Scientist: The binder lays two helices across a surface of strands, loops and one helix on 7,8-dihydroneopterin aldolase from Alphaproteobacteria.

The target is: MAITRIFIRNLELLARIGIHGHEQGMPQPVRINVDLEAEASPRQDSVEEVVDYETIANGIRDIIADGHINLAETLAERIAAKCLADARVSKARIRVEKLHALQGAEAAGVEIERP

The starting minibinder is: MHHLSEEERERLRKMLKTALRIAERERDAPDGRHASAVRENFEIFVDAAEDHLSEHDFDQELDDLVREARRFLEQ

The predicted pose of the binder on its target:
């Protein structure tokens, strides 16, 4: 069975996300990376219906626009769940980084893989 | 009134610059579908940054960045 890997690299957005201190309700810059494995059929590639990374990116924007999220892992989980809702997607790896959120580090965050 | 360390000021400068760059890119996106939501989040961010900075010693670079962010929001 052929596997197609679809990815988004370094999507930067402003997300209302926070765990501690004065982060409640305050948007901050995040960087998101998506790696999917999907089943593909190369035999119908001329008008092939593939997992569309533009649709995934807009889905991420929709999740972020919907409201405040406490944990970076929760955002990553919601992105993974959205990707896996497409029956063609068999695996999703999501990394969410909070940029400039930790003194001395460019970023801090989480990476999950689902299932 | 509290004093910000140089490391904290540098982190805030980076965060403001990054947030503005994201807001500008999303405004300029060909689709434009999410521009309003991003603008709203950016405005909340700028409001919070202004409130935070008002509690600390004046910093010209941070003040300049906030003014630039406000000019973006006035467009």
């Amino acid at each position: 069975m052929a596997i197609t890997r679809i990815f988004i690299r370094n999507l930067e957005l402003l997300a209302r996300i926070g765990i501690h201190g004065h982060e409640q309700g305050m948007p901050q810059p995040v960087r998101i990376n998506v790696d999917l494995e999907a089943e593909a059929s190369p035999r119908q590639d001329s008008v092939e219906e593939v997992v569309d990374y533009e649709t995934i990116a807009n889905g991420i924007r929709d999740i972020i626009a919907d409201g405040h999220i406490n944990l970076a892992e929760t955002l990553a989980e919601r992105i993974a769940a959205k990707c896996l809702a497409d029956a063609r997607v068999s695996k999703a790896r999501i990394r969410v980084e909070k940029l400039h959120a930790l003194q001395g580090a460019e970023a801090a965050g989480v990476e999950i893989e689902r299932p | 009134m509290h004093h910000l360390s140089e490391e904290e000021r540098e982190r805030l400068r980076k965060m403001l610059k990054t947030a503005l760059r994201i807001a500008e890119r999303e405004r300029d996106a060909p689709d434009g579908r999410h521009a309003s939501a991003v603008r709203e989040n950016f405005e909340i961010f700028v409001d919070a940054a202004e409130d935070h900075l008002s509690e600390h010693d004046f910093d010209q670079e941070l003040d300049d960045l906030v003014r630039e962010a406000r000019r973006f929001l006035e467009q």

Colleague: All structures and outcomes here come from computation rather than measurement. The binder's first helix runs from target Gln103 and His100 over Pro29 to Glu12. Its second crosses target Arg61, Leu14, Arg16, Pro27 and Met26. Each trial mutates the best design so far, the incumbent.

Scientist: Will N41L/I44E/A48G let the binder engage the target more strongly?

Colleague: Yes, more strongly, by prediction. On the second helix, Leu41 trades asparagine's hydrogen bonds for packing against target Leu14, Arg16 and Pro27. Glu44 adds a salt bridge to Arg16, as does the binder's unchanged Glu40, while Gly48 nearly lets go of target Met26. Nonpolar cover with acid alongside plausibly suits this patch, though no mutation earns individual credit. This becomes the incumbent.

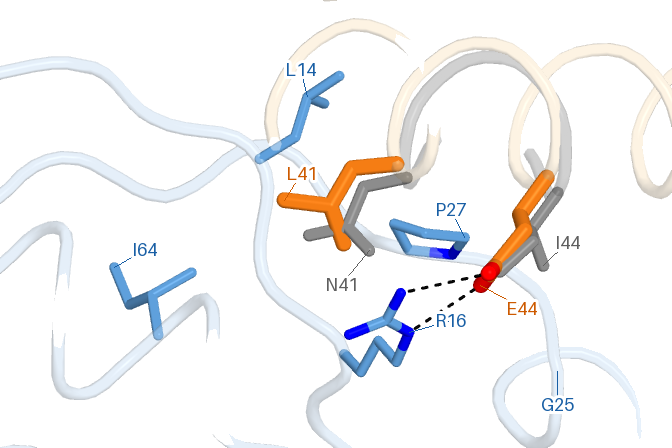
N41L and I44E near target Leu14, Arg16 and Pro27, with old side chains gray, new ones orange and target residues blue. Only one of the repeated predictions is pictured each time, with dashes for its possible hydrogen bonds; the text counts only contacts that most of the models share.

Scientist: Would swapping the incumbent for the F45V variant improve our hit?

Colleague: No, it's a predicted lateral change, so the incumbent stays. Valine keeps target Pro27 but loses Met26, which binder Leu12 and Met15 now touch, perhaps compensating.

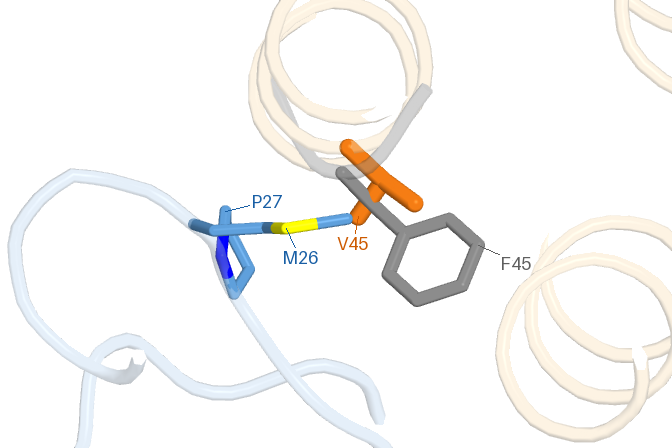
F45V beside target Met26 and Pro27.

Scientist: If we made I22Y/D31N/R33H, would binding suffer?

Colleague: Yes, predicted binding suffers badly. Binder Ile22 nestles among target Glu12, Leu13, Leu14 and Pro29. Tyrosine keeps those and reaches Leu99, while Asn31 hydrogen-bonds to target Asn58 and His33 loses it. The ring may be too bulky, but the contacts don't explain the drop.

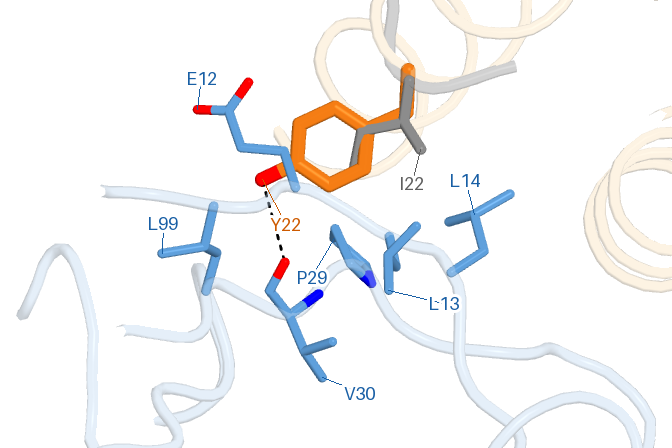
I22Y among target Glu12, Leu13, Leu14, Pro29 and Leu99.

Scientist: Is the binder worse than the incumbent after K14N/R25Q/F42Q?

Colleague: Yes, it's predicted to bind worse. Asn14 still meets target His100, but Gln25 forfeits the salt bridge to target Glu12, and polar Gln42 only grazes target Leu14, where phenylalanine packed. Either loss could matter.

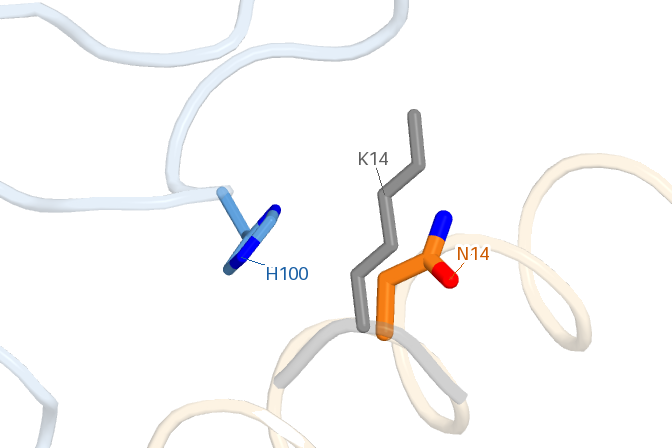
K14N beside target His100.

Scientist: Will R11H/H34S/L41D strengthen engagement?

Colleague: No, the model has it far weaker. His11 loses arginine's hydrogen bond to the target's His100 backbone, and Ser34 loses target Asn58 and Asp62. Asp41 pairs with target Arg16 but abandons Leu14, and binder Glu40 loses its bridge. A charge probably substitutes poorly for leucine's packing.

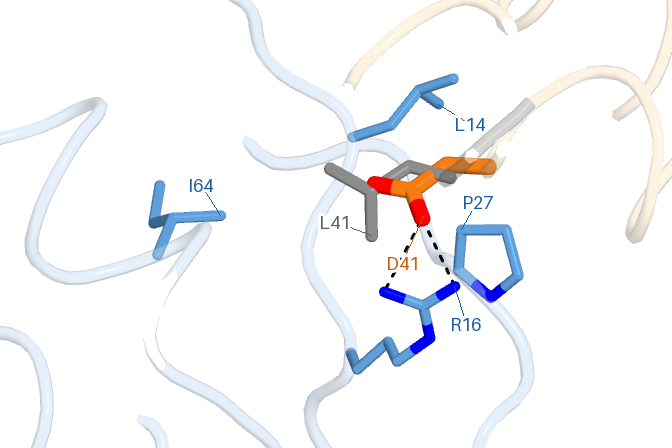
L41D near target Leu14, Arg16 and Pro27.

Scientist: Would switching to E40D improve things?

Colleague: No, the prediction is level. The shorter acid loses the bridge to target Arg16, which therefore looks dispensable.

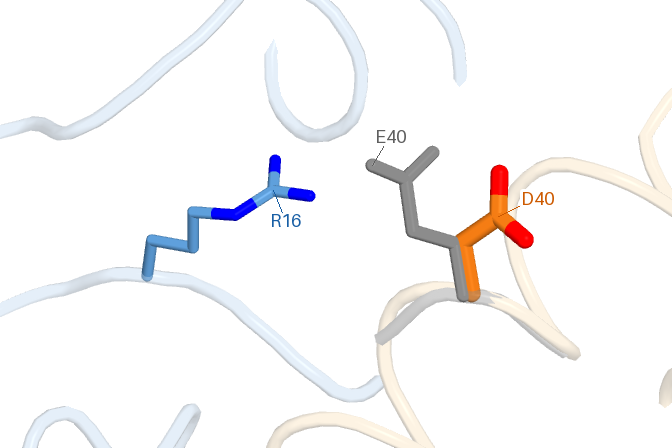
E40D near target Arg16.

Scientist: Would binding suffer with S5G/E44M/G48P?

Colleague: Yes, heavily, according to the model. Met44 exchanges target Arg16 and Pro27 for Met26, Gly5 and Pro48 make no lasting contact, and binder Arg11 comes off target His100. Proline lacks a backbone NH and may distort the second helix.

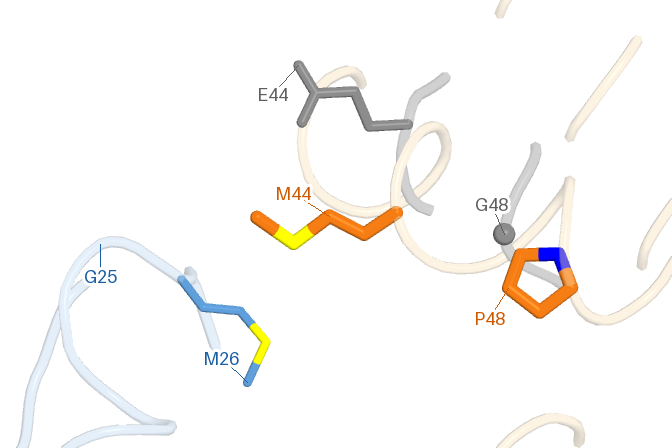
E44M and G48P near target Gly25 and Met26, with the old binder overlaid on the new pose.

Scientist: Does E26A make it a worse binder?

Colleague: No, it's expected to bind about the same. Alanine gives up a salt bridge to target Arg61 and packing on Leu13. Water competes for charged groups, which may be why this pair is worth little.

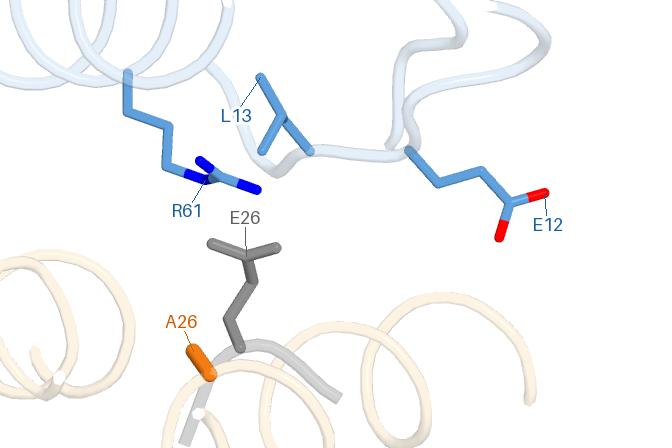
E26A near target Leu13 and Arg61.

Scientist: Will E40K give a stronger hold?

Colleague: No, about as strong, as modelled. Lysine puts a positive charge near target Arg16 without evident cost, perhaps because both flexible side chains can turn toward solvent.

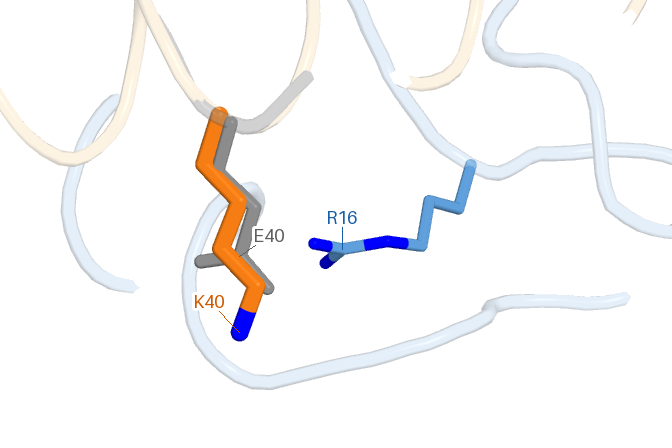
E40K near target Arg16.

Scientist: Would replacing the incumbent with H34T be an improvement?

Colleague: No, it's a predicted setback. Binder His34 rests against Asn58 and Arg61 on the target's helix and hydrogen-bonds to Asp62. Threonine merely brushes Arg61. Since this mutation comes alone, it suggests the position needs histidine's reach and polar ring, which serine also lacks.

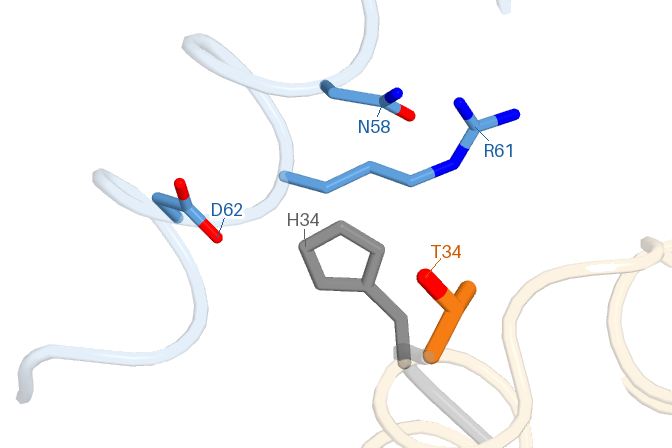
H34T facing target Asn58, Arg61 and Asp62.

Scientist: Would I22L/E26Q/R33E hurt binding?

Colleague: Yes, computed binding suffers. Leu22 loses target Pro29, and Gln26 and Glu33 both disengage. Removing Glu26 was harmless earlier, so suspicion falls on the altered shape at 22 or the reversed charge at 33.

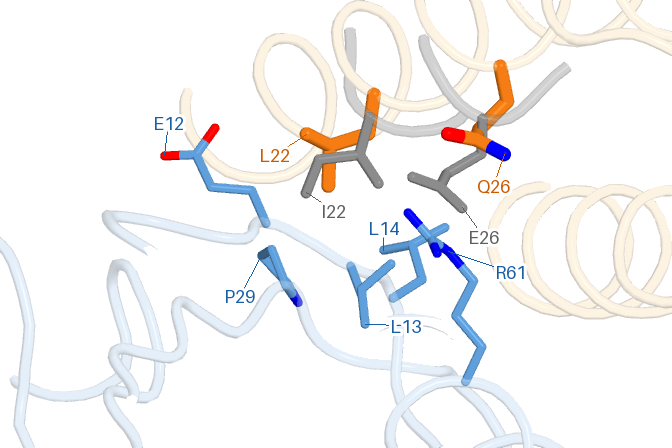
I22L and E26Q near target Leu13, Leu14, Pro29 and Arg61.

Scientist: Is it a worse binder after I22V/F42M/E44F?

Colleague: Yes, far worse in the prediction. Val22 also misses target Pro29, Met42 leaves target Leu14, and Phe44 trades target Arg16 and Pro27 for Met26. Binder His34 loses its hydrogen bond too. Being hydrophobic apparently isn't enough without the fit.

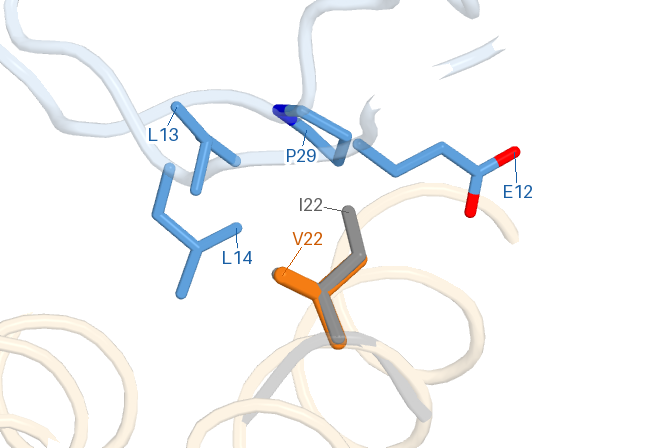
I22V among target Glu12, Leu13, Leu14 and Pro29.

Scientist: Will S5A/R33W/E44Q tighten engagement?

Colleague: No, it's expected to weaken. Ala5 and Trp33 find no stable partner. Neutral Gln44 keeps target Pro27, but both salt bridges to target Arg16 disappear, which may contribute.

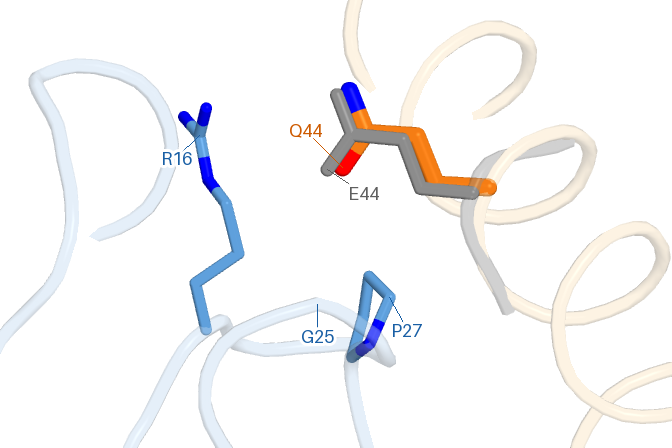
E44Q near target Arg16 and Pro27.

Scientist: Would trading the incumbent for S5N/E40M/F45Y help?

Colleague: No, it's a large modelled setback, and the binder shifts. Met40 takes over target Met26 and Pro27, while Tyr45 and Asn5 have no persistent contact. Tyrosine's hydroxyl may suit that nonpolar patch poorly, or methionine may favor a poorer arrangement.

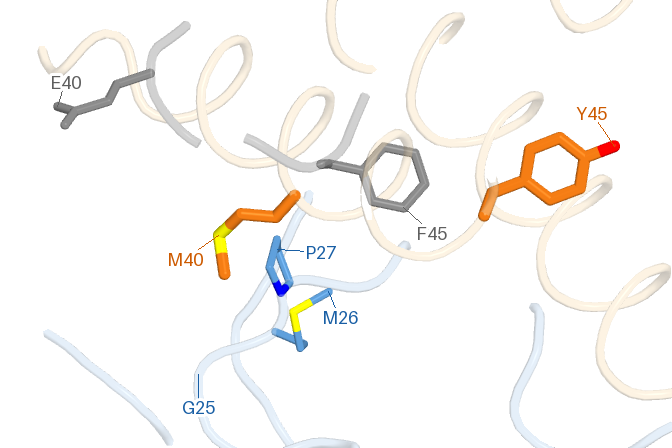
E40M and F45Y near target Met26 and Pro27, with the old binder overlaid on the new pose.

Scientist: If T18S were made, would binding suffer?

Colleague: No, it's predicted to hold steady. Serine keeps the first helix's contact with target Pro29 and hydrogen bond to His100, so threonine's methyl seems unnecessary.

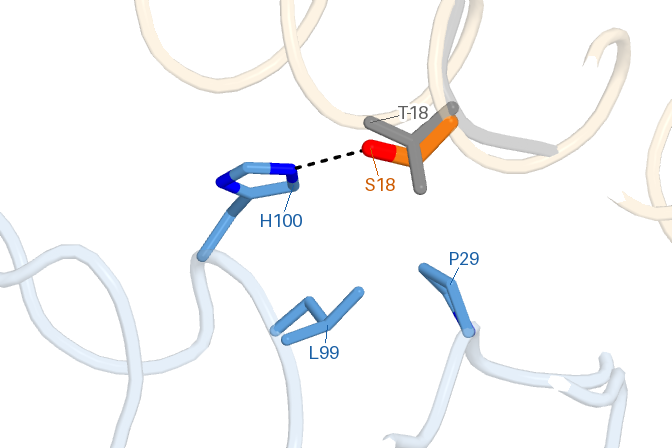
T18S between target Pro29 and His100.

Scientist: Is the binder any worse after V38Q?

Colleague: No, it's predicted to bind better. Valine, on the second helix, had no consistent target contact. The longer glutamine packs against target Leu13 and Leu14 and hydrogen-bonds to Leu14's backbone. It apparently fills unused space while giving a strand's backbone a polar partner. This is the new incumbent.

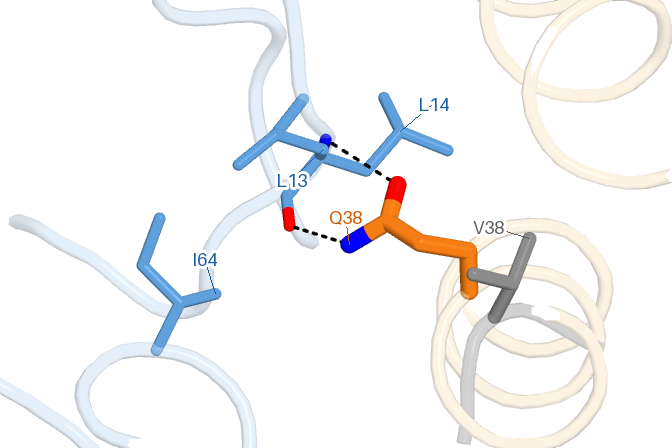
V38Q beside target Leu13 and Leu14.

Scientist: Will E7L/E44Q/F45L make it engage more strongly?

Colleague: No, about as strongly, by prediction. Leu7 still touches target Gln103 without the backbone hydrogen bond, and Leu45 keeps target Met26 and Pro27. Gln44 again drops its bridge to target Arg16, so that bridge isn't essential here. New packing by binder Met15 and Ala19 may compensate.

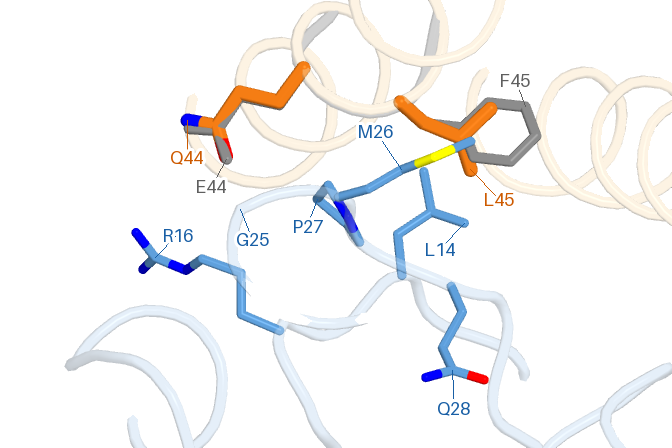
F45L and E44Q near target Arg16, Met26 and Pro27.

Scientist: Would moving to R33G/F45I/E50A improve our hit?

Colleague: No, the modelled change is lateral. Gly33 surrenders the salt bridge that arginine makes to target Asp62 in this incumbent. Ile45 keeps target Met26 and Pro27 and adds Leu14, possibly offsetting that. Position 50 stays off the interface.

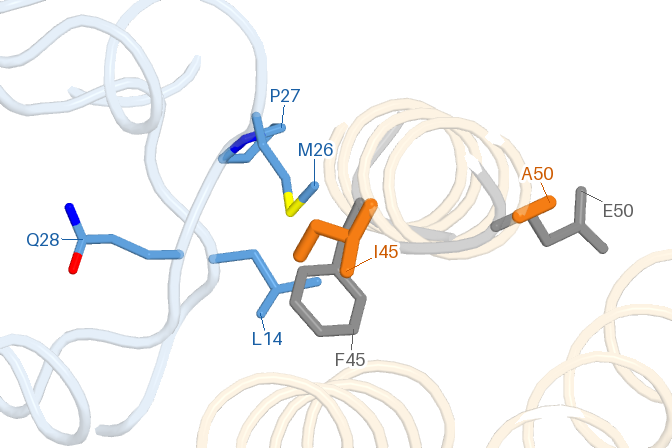
F45I and E50A, with target Leu14, Met26 and Pro27.

Scientist: Would binding suffer under E7N/A19V/E44F?

Colleague: Yes, it's predicted to suffer. Asn7 scarcely reaches target Gln103, and Phe44 keeps target Pro27 but cannot form the bridge to Arg16. Val19 adds packing on target Leu14 and Pro29, yet might crowd the interface.

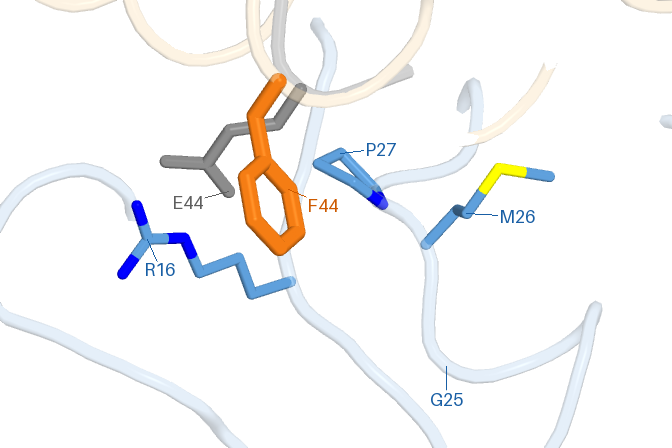
E44F near target Arg16 and Pro27.

Scientist: Which design comes out best?

Colleague: The one carrying V38Q/N41L/I44E/A48G, which has a confidently modelled interface and is predicted to bind better than the start.

Its sequence is: MHHLSEEERERLRKMLKTALRIAERERDAPDGRHASAQRELFEEFVDGAEDHLSEHDFDQELDDLVREARRFLEQ

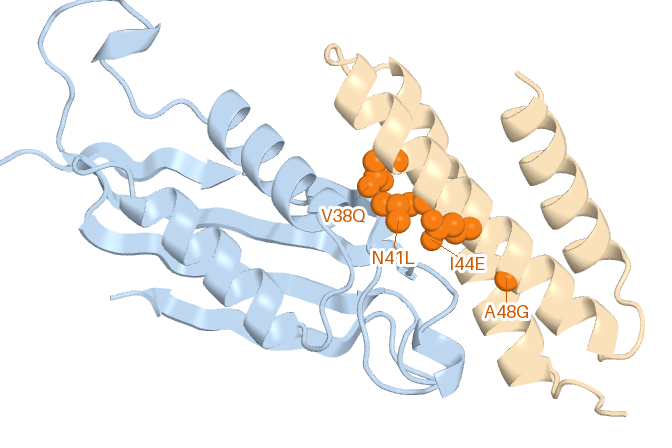
The final complex, with the target pale blue, the binder pale orange and side chains that differ from the start as orange spheres.

Scientist: What does this target want from a binder?

Colleague: The predictions favor close packing over target Leu13, Leu14, Pro27 and Pro29, supported by well-placed hydrogen bonds. The clearest evidence is for binder Gln38, reaching the target's backbone, and His34, reaching target Asp62. Grouped mutations suggest keeping binder Ile22, Leu41 and Phe42 for packing, Arg11 and Arg25 for polar contacts, and Glu44 near target Arg16, although glutamine can serve there.

Binder position 45 accepts several nonpolar side chains, 18 takes either small hydroxyl residue, and the salt bridges from 26 and 40 are individually expendable. The predictions argue against shortening His34 and, more tentatively, against resizing Ile22, charge at 41, bulky hydrophobes at 44, tyrosine at 45 and proline in the second helix.